The target is bL21, a protein of the large subunit of the bacterial ribosome. The site addressed here is a surface of β-strands and neighboring loops, rich in acidic side chains, and the binder is an antibody Fv.

Target sequence: MYAIIETGGKQLKVEEGQSIYVEKVDAADGENVTFDKVLVVGGDETKVGAPYVDGATVTASVDKQGRQQKITVFKYKPKKNYKRKQGHRQPYTKLTVDKINA

Starting Fv: VH: QVQLVQSGAEVKKPGASVKVSCKASGYDFTSHDMHWVRQAPGQGLEWVGWINPNRGKTFYAQKFRGRVTMTRDTSISTAYMELSRLRSDDTAVYYCARGLHSVVVRAHLLDPWGRGTLVTVSS VL: QAVLTQPPSVSGAPGQRVTISCTGSSSNDLASKPVHWYQQLPGTAPKLLIYEDNKRASGVPDRFSGSKSGTSASLAITGLQAEDEADYYCQSSDSSLKEAVFGGGTQLTVL

Backbone model:
């Protein structure tokens, strides 16, 4: 059984026991978090929302809060800025999917 | 209707342990953390910790670490808090409260609360 | 450890407006963390009143409102009634998001 959830403006397919990475959710390590924007619940019988499946949720536990690895961008430019590094680290939350509630 | 029904009042001597229970109904017990909060007579609310009942992960306030143990029995939707090596200043009402946390409702929202369990520690 | 500061007491006459402040410390940045408010009537358990700074819990009259600016949050009660006499607690999280943090509580007296 799987679900498709919406979080941080993105859609993710999730399964129980899976580790997922989402846009930062304010929560402590080990804390339970519920996703209530469930677009699809798939399995023996598939439910498709309009836009969300009524009453469906996905519960997960927070593994950690983190930031994505720094991205370094090099460009071929003749100007003084052509070797400038761009340091950007997007905040994320790593979760373990505990239960899909259909 | 969501309900949290706590065990009855306890009287203990210094050095003993106490185990308070909190039976949940009206919601999926494993889908929400359970928090414990205490209140000494005439004092404010003091957070003790939480348990994630699905995986059994716990986190305790620094003040209680080493003396408190939180457990649960998912087959009967019941959370437990055990406090050991009791002192007179552990006399308090101990509340359980359901943690609500979704992508919309952030961080340690407590609703509803149990009615509390009075633990009196006296010689 | 993180501390939320509330006045120990406030008072008002029936029909008046009162406010209860809740001020964070540097280790408890209320600008980036939600603030919740609980009402505790005498002899009873706390009850959720306001969540996520300004949202009323189910069944809470609209004369209760919450707001937050910077490191300070405020609970406002308009049209004060005798039944509002209670202790009020603000609550947030510490900077690590691991601990819930309560204010010291404010005793509201209706004169």
């Amino acid at each position: 059984m799987y679900a498709i959830i919406e979080t941080g403006g993105k859609q993710l397919k999730v399964e129980e026991g899976q580790s997922i990475y989402v846009e930062k959710v304010d929560a402590a390590d080990g804390e339970n978090v519920t996703f209530d924007k469930v677009l699809v619940v798939g399995g023996d019988e598939t439910k498709v929302g309009a836009p969300y499946v009524d009453g469906a949720t996905v519960t997960a536990s927070v593994d950690k809060q983190g930031r994505q690895q720094k991205i370094t961008v090099f460009k071929y430019k003749p100007k003084k800025n052509y070797k400038r590094k761009q340091g950007h680290r997007q905040p994320y939350t790593k979760l373990t999917v505990d239960k899909i509630n259909a | 209707q969501v309900q949290l029904v706590q065990s009855g009042a306890e009287v203990k001597k210094p050095g003993a342990s106490v185990k308070v229970s909190c039976k949940a109904s009206g919601y999926d017990f494993t889908s929400h953390d359970m928090h414990w909060v205490r209140q000494a007579p005439g004092q404010g609310l003091e957070w003790v910790g939480w348990i994630n009942p699905n995986r059994g992960k716990t986190f305790y306030a620094q003040k209680f670490r080493g003396r408190v143990t939180m457990t649960r029995d998912t087959s009967i939707s019941t959370a437990y808090m055990e406090l050991s090596r009791l002192r007179s200043d552990d006399t308090a009402v101990y509340y359980c409260a359901r943690g609500l946390h979704s992508v919309v409702v952030r961080a340690h929202l407590l609703d509803p609360w149990g009615r509390g369990t009075l633990v009196t520690v006296s010689s | 450890q993180a501390v939320l500061t509330q006045p120990p007491s406030v008072s008002g006459a029936p029909g008046q407006r009162v406010t209860i402040s809740c001020t964070g410390s540097s280790s408890n940045d209320l600008a980036s963390k939600p603030v919740h408010w609980y009402q505790q009537l005498p002899g009873t358990a706390p009850k959720l009143l306001i969540y996520e700074d300004n949202k009323r819990a189910s069944g809470v009259p609209d004369r209760f409102s919450g707001s937050k600016s910077g490191t300070s949050a405020s609970l406002a009660i308009t049209g004060l009634q005798a039944e509002d006499e209670a202790d009020y607690y603000c609550q947030s999280s510490d900077s690590s998001l691991k601990e819930a943090v309560f204010g010291g509580g404010t005793q509201l007296t209706v004169l």

Residues are numbered sequentially along each chain, not by an antibody numbering scheme. The structures, and every verdict on whether a mutation helped, hurt or left binding alone, came from computation rather than measurement. Each variant was built on the best design so far, the incumbent, and compared with it.

## Variant 1: heavy-chain 50 and 102

Heavy-chain Trp50→Thr + Ser102→Gln was predicted to destabilize the complex. In the starting design, Trp50 of CDR-H2 lay against target Gly30 and Glu31, while Ser102 of CDR-H3 rested on target Thr34. The variant could not be placed reliably, so its contacts are unknown and neither mutation can be singled out.

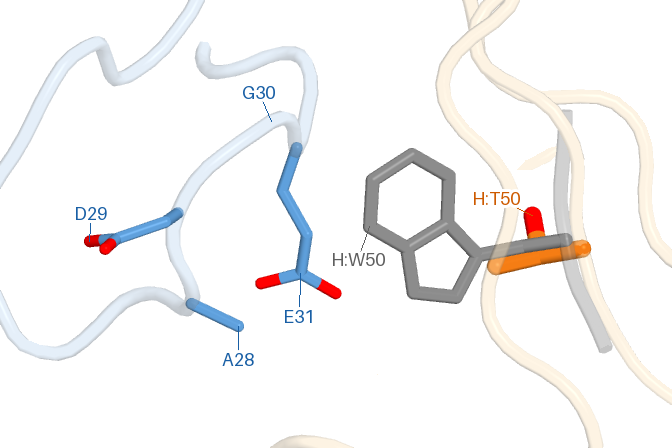
Heavy-chain Trp50→Thr beside target Ala28 to Glu31, with the old side chain in gray, the new one in orange and target residues in blue. Each close-up shows one of several predicted models, with close polar atoms joined by dashes; a bond that most other predictions lack is treated as absent in the text.

## Variant 2: heavy-chain 50 and 52

Heavy-chain Trp50→Thr + Asn52→Gln came out behind in the prediction. Asn52 had hydrogen-bonded to target Ser61 and the backbone of Gly30. Glutamine carries the same amide on a longer arm and may have overshot those partners, but the pose was uncertain and the tryptophan was gone too.

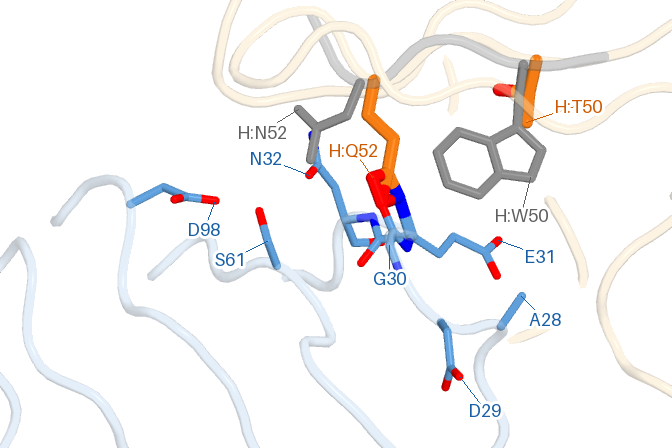
Heavy-chain Trp50→Thr + Asn52→Gln near target Gly30, Glu31 and Ser61.

## Variant 3: heavy-chain 33

With heavy-chain Asp33→Lys, the Fv was less likely to bind, by the model. Asp33 of CDR-H1 sat close to the like charge of target Glu31, so a reversal might have seemed attractive. However, it also fitted against target Glu31 and Asn32 and hydrogen-bonded to the latter's backbone. No dependable pose emerged for lysine, but the result suggests that local fit outweighed simple charge pairing.

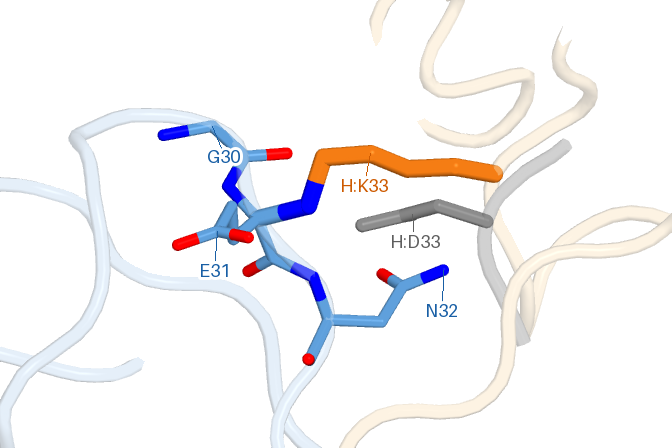
Heavy-chain Asp33→Lys with target Gly30, Glu31 and Asn32.

## Variant 4: heavy-chain 101 and 108

Heavy-chain His101→Gly + His108→Ile was predicted to diminish binding. Both histidines had hydrogen-bonded to target Glu31, and His101 also touched target Ala27 and bonded to the backbones of Asp26 and Thr34. Neither replacement offers a hydrogen-bonding side chain, a plausible cause, although the variant's own geometry was unresolved.

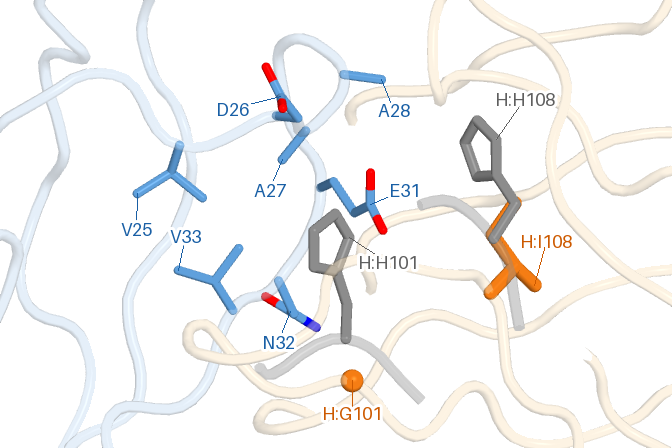
Heavy-chain His101→Gly + His108→Ile near target Asp26, Ala27 and Glu31.

## Variant 5: heavy-chain 50

The prediction put heavy-chain Trp50→Glu behind the incumbent. No trustworthy pose resulted, but the mutation removed the broad ring covering target Gly30 and Glu31 and probably brought an acid next to an acid. A target glycine leaves its backbone exposed, and a flat aromatic ring is well suited to covering it.

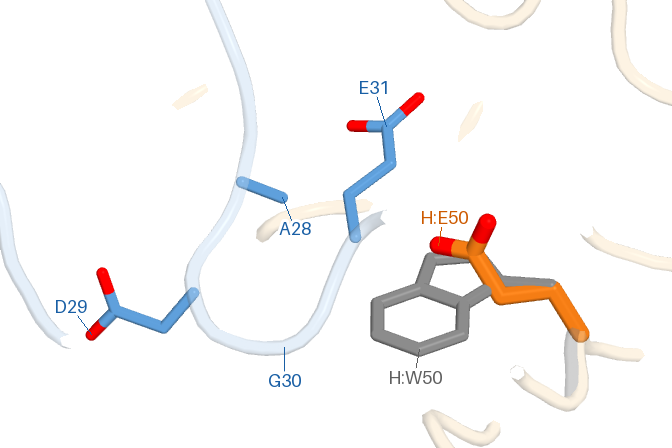
Heavy-chain Trp50→Glu, overlaid on the incumbent's pose, beside target Ala28 to Glu31.

## Variant 6: heavy-chain 52 and 101

Heavy-chain Asn52→Phe + His101→Gln made binding less likely in the model. Phenylalanine cannot reproduce the asparagine's hydrogen bonds to target Gly30 and Ser61, and glutamine lacks the ring that lay against target Ala27 and Glu31. Without a reliable structure, either loss remains a possible explanation.

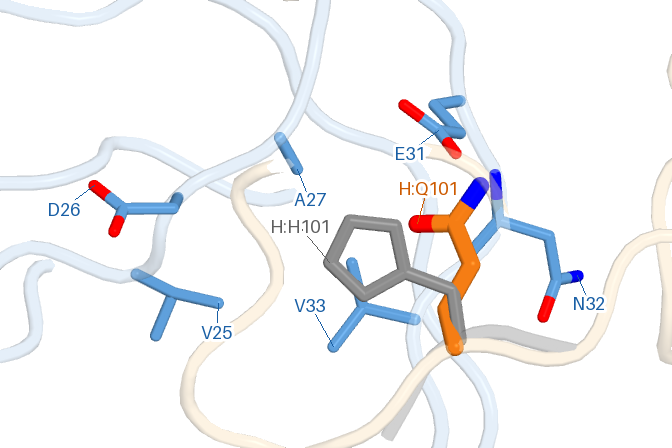
Heavy-chain His101→Gln, overlaid on the incumbent's pose, near target Asp26, Ala27 and Glu31.

## Variant 7: heavy-chain 30

Heavy-chain Thr30→Glu left predicted binding about the same. Threonine and glutamate alike only grazed target Asn32, so there was apparently little to lose or gain in this setting.

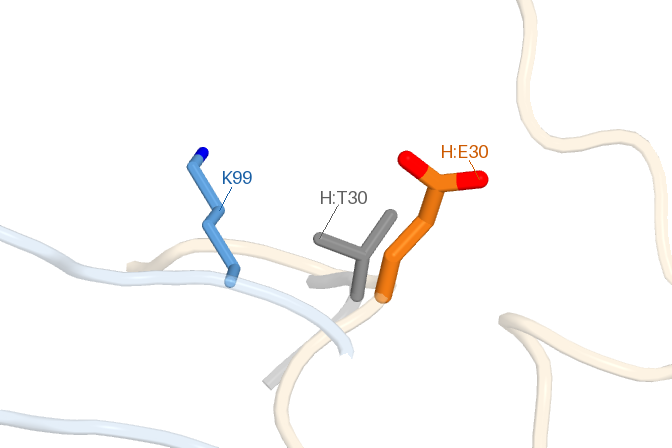
Heavy-chain Thr30→Glu with target Lys99.

## Variant 8: heavy-chain 101

Heavy-chain His101→Tyr came out level in the prediction, and the starting design remained the incumbent. Tyrosine kept the bonds to the target backbone at Asp26 and Thr34 and the packing on Ala27 and Glu31. It gave up the hydrogen bond to target Glu31 but reached Val33. Another polar ring could apparently do much the same job.

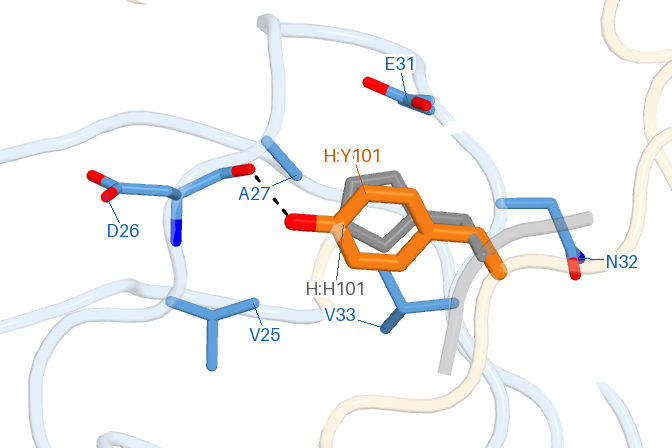
Heavy-chain His101→Tyr among target Asp26, Ala27, Glu31 and Val33.

## Variant 9: heavy-chain 54

Heavy-chain Asn54→Phe was predicted to stabilize the complex greatly, and the variant became the incumbent. The CDR-H2 asparagine had touched and hydrogen-bonded to target Asp98, whereas phenylalanine lay across both Asp98 and Lys99. Heavy-chain Thr30 also gained a hydrogen bond to that lysine, while heavy-chain Val103 lost its backbone bond to target Thr34. Charged residues have nonpolar stems, and covering them with a ring was probably worth more than an exposed polar contact.

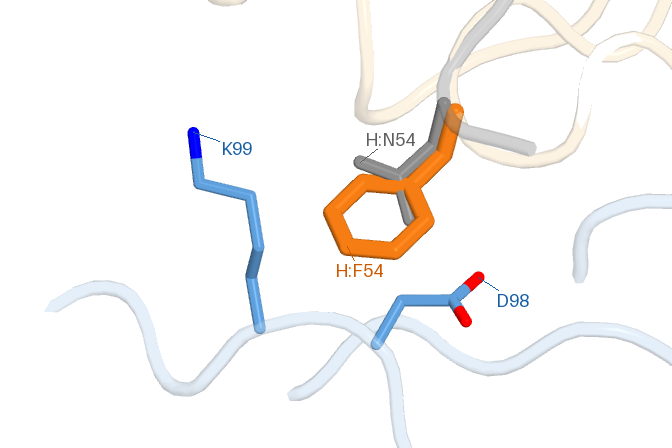
Heavy-chain Asn54→Phe with target Asp98 and Lys99.

## Variant 10: heavy-chain 54

Heavy-chain Phe54→Lys fell behind the new incumbent in the prediction. Lysine still touched target Asp98 but formed no salt bridge with it. Target Lys99 lost both the ring's cover and its bond to heavy-chain Thr30, perhaps partly through repulsion between the lysines. Contacts gained elsewhere did not compensate, and Phe54 stayed.

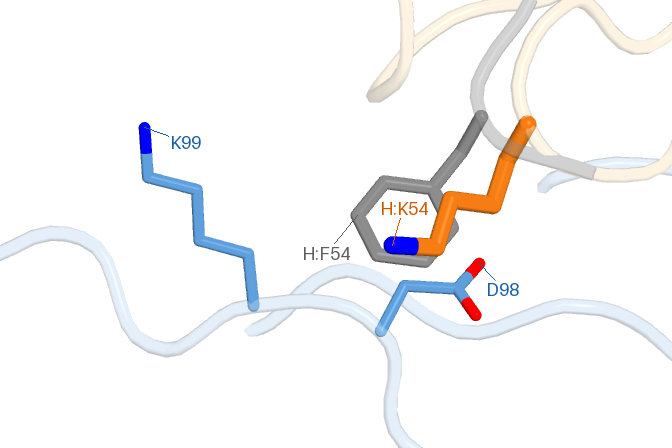
Heavy-chain Phe54→Lys with target Asp98 and Lys99.

## Variant 11: light-chain 93

Light-chain Ser93→Tyr was predicted to boost binding and was carried forward. The CDR-L3 serine had made no lasting contact, but tyrosine reached target Asp26. Light-chain Ser95 gained a hydrogen bond to the same aspartate, heavy-chain Phe59 met target Ala28, and heavy-chain Val103 recovered its backbone bond to target Thr34. Some other heavy-chain contacts lapsed, but the larger side chain seems to have filled useful space beside this target loop.

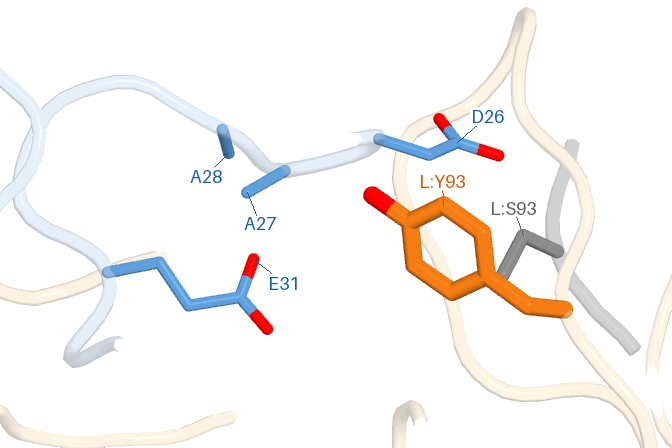
Light-chain Ser93→Tyr beside target Asp26, Ala27, Ala28 and Glu31.

## Variant 12: heavy-chain 31

Heavy-chain Ser31→Asp made no clear difference to predicted binding and was not kept. The backbone hydrogen bond to target Asn32 persisted, and aspartate added packing on target Thr59, a salt bridge with Lys99 and a hydrogen bond to Asn101. These contacts do not explain the flat result, though the cost of stripping water from a carboxylate may have offset them.

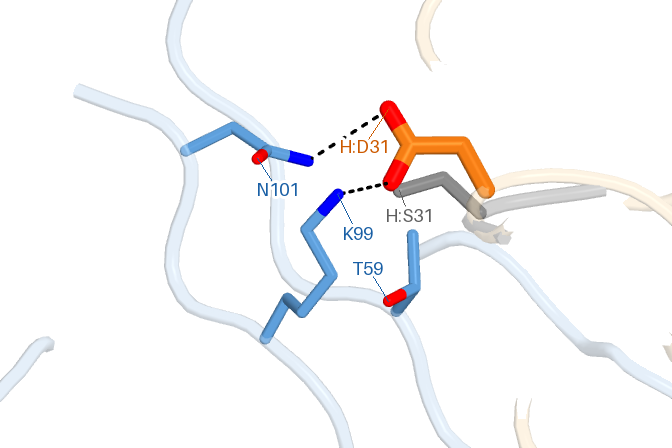
Heavy-chain Ser31→Asp with target Thr59, Lys99 and Asn101.

## Variant 13: heavy-chain 31 and 101

Heavy-chain Ser31→Asp + His101→Ser was predicted to destabilize the complex. Asp31 made the same contacts as when it was neutral alone, which points to position 101. Histidine had leaned on target Ala27 and hydrogen-bonded to Glu31 and the Thr34 backbone, whereas serine merely brushed that strand. Since tyrosine was tolerated earlier, the position probably needs a ring's bulk.

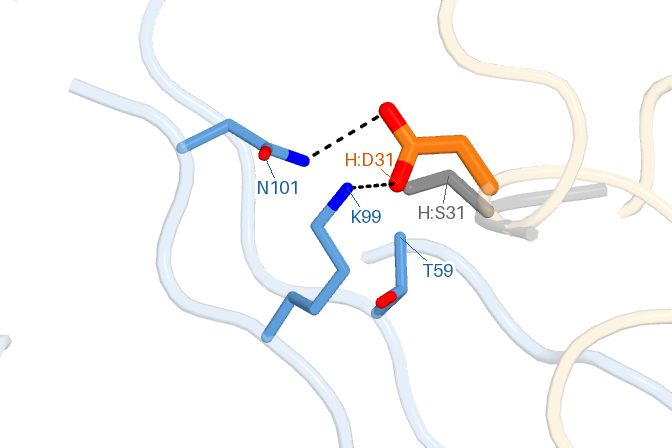
The heavy-chain Ser31→Asp mutation of this pair, near target Thr59, Lys99 and Asn101.

## Variant 14: heavy-chain 28 and 103

Heavy-chain Asp28→Glu + Val103→Ile was about as likely to bind as the incumbent, by the model, and was set aside. Glutamate preserved the salt bridge to target Lys99. Isoleucine, like valine, nestled against target Val25, Val33 and Phe35 and paired with the Thr34 backbone. Despite small shifts elsewhere, both positions kept their chemistry and their partners.

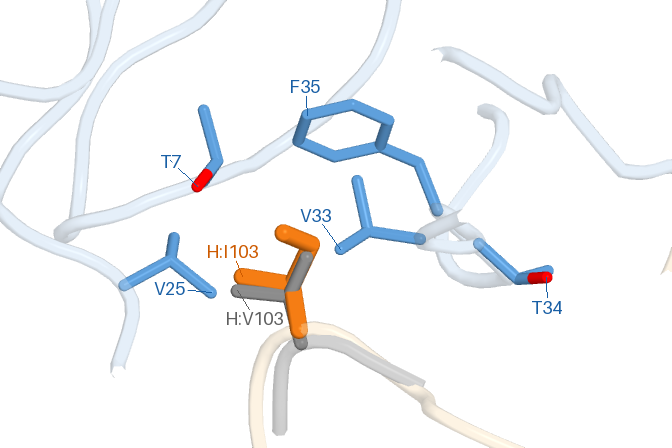
Heavy-chain Val103→Ile among target Val25, Val33, Thr34 and Phe35.

## Variant 15: heavy-chain 31 and 102

Heavy-chain Ser31→Arg + Ser102→Thr came out far behind in the prediction. Arginine reached target Thr59 and Asn101 but put a positive charge near Lys99, which lost its bond to heavy-chain Thr30. Thr102 traded serine's hydrogen bond to target Asp36 for packing on Thr34. Repulsion and the lost bonds could all have contributed.

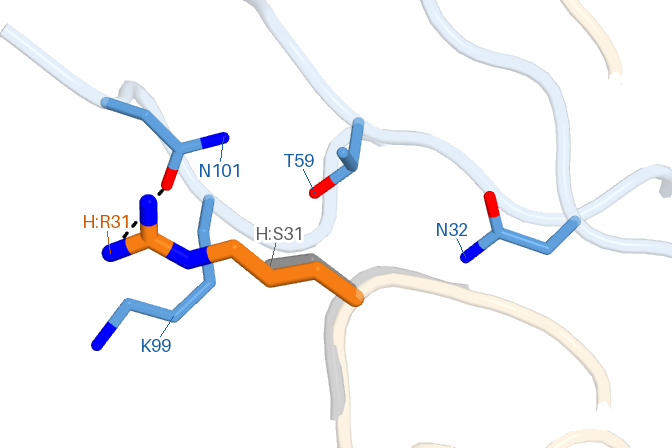
Heavy-chain Ser31→Arg with target Asn32, Thr59, Lys99 and Asn101.

## Variant 16: heavy-chain 50 and 55

Heavy-chain Trp50→Gln + Arg55→Asn was predicted to diminish binding sharply. The tryptophan's cover over target Gly30 and Glu31 gave way to a hydrogen bond with Glu31. The arginine's salt bridge to target Asp98 and contact with Thr96 gave way to a hydrogen bond with Ser61. Together, the smaller amides appear to have been poor substitutes for broad packing and a charge pair.

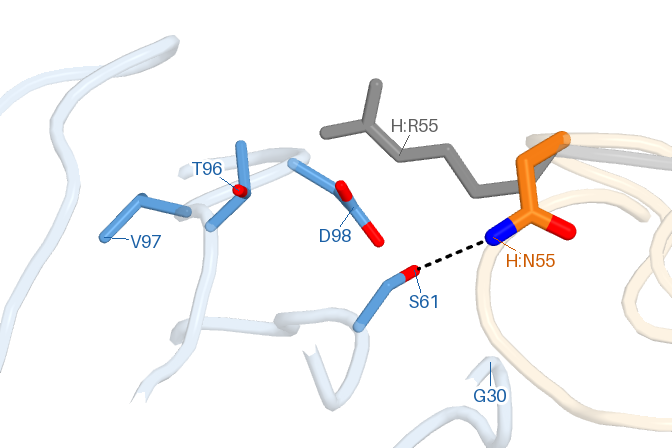
Heavy-chain Arg55→Asn near target Ser61, Thr96 and Asp98.

## Variant 17: heavy-chain 31 and 104

Heavy-chain Ser31→Asp + Val104→Thr came out ahead in the prediction, and both mutations were kept. Asp31 again engaged target Thr59, Lys99 and Asn101. Threonine, similar to valine in shape, retained the contact with target Lys37 and added a hydrogen bond to Asp36. Because Asp31 alone had been neutral, Thr104 probably made the difference, though it was never tested without Asp31.

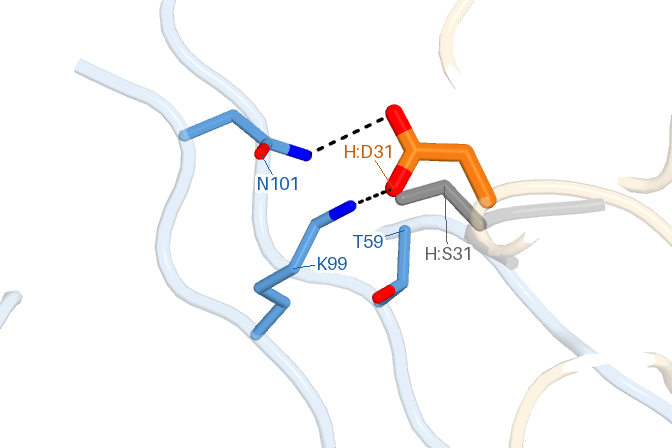
Heavy-chain Ser31→Asp in this variant, beside target Thr59, Lys99 and Asn101.

## The final design

Variant 17 was the best overall, far ahead of the start in the prediction and with a confidently modelled interface. It carried heavy-chain Ser31→Asp + Asn54→Phe + Val104→Thr and light-chain Ser93→Tyr.

Final Fv: VH: QVQLVQSGAEVKKPGASVKVSCKASGYDFTDHDMHWVRQAPGQGLEWVGWINPFRGKTFYAQKFRGRVTMTRDTSISTAYMELSRLRSDDTAVYYCARGLHSVTVRAHLLDPWGRGTLVTVSS VL: QAVLTQPPSVSGAPGQRVTISCTGSSSNDLASKPVHWYQQLPGTAPKLLIYEDNKRASGVPDRFSGSKSGTSASLAITGLQAEDEADYYCQSYDSSLKEAVFGGGTQLTVL

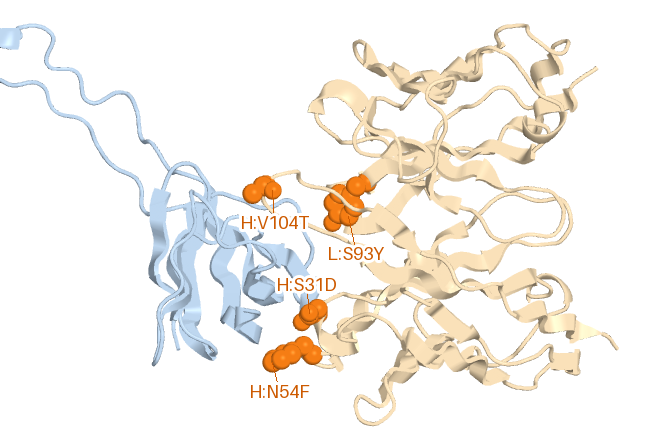
The whole final complex, with the target in pale blue, the Fv in pale orange and side chains that differ from the start as orange spheres.

## What this target wants

The predictions favored aromatic side chains on this largely polar site: heavy-chain Phe54 over target Asp98 and Lys99, heavy-chain Trp50 over target Gly30 and Glu31, and light-chain Tyr93 against target Asp26. In CDR-H3, they favored histidine or tyrosine at heavy-chain 101 and accepted valine or isoleucine at 103, with both positions pairing with the backbone of target Thr34.

Around these, the preferred design matched polar partners, with heavy-chain Arg55 at target Asp98, heavy-chain Asn52 at target Gly30 and Ser61, and small hydroxyl side chains at heavy-chain 102 and 104 facing target Asp36. Acids at heavy-chain 28 and 31 were compatible with target Lys99.

The predictions argued against replacing heavy-chain Trp50 with a smaller polar residue, shrinking heavy-chain 101, or placing lysine at heavy-chain 33 or 54. On evidence from paired mutations only, they also disfavored arginine at heavy-chain 31 and the loss of heavy-chain Asn52, Arg55 or His108. An acidic site did not make added positive charge favorable, and the clearest predicted gains came from rings that extended the packing.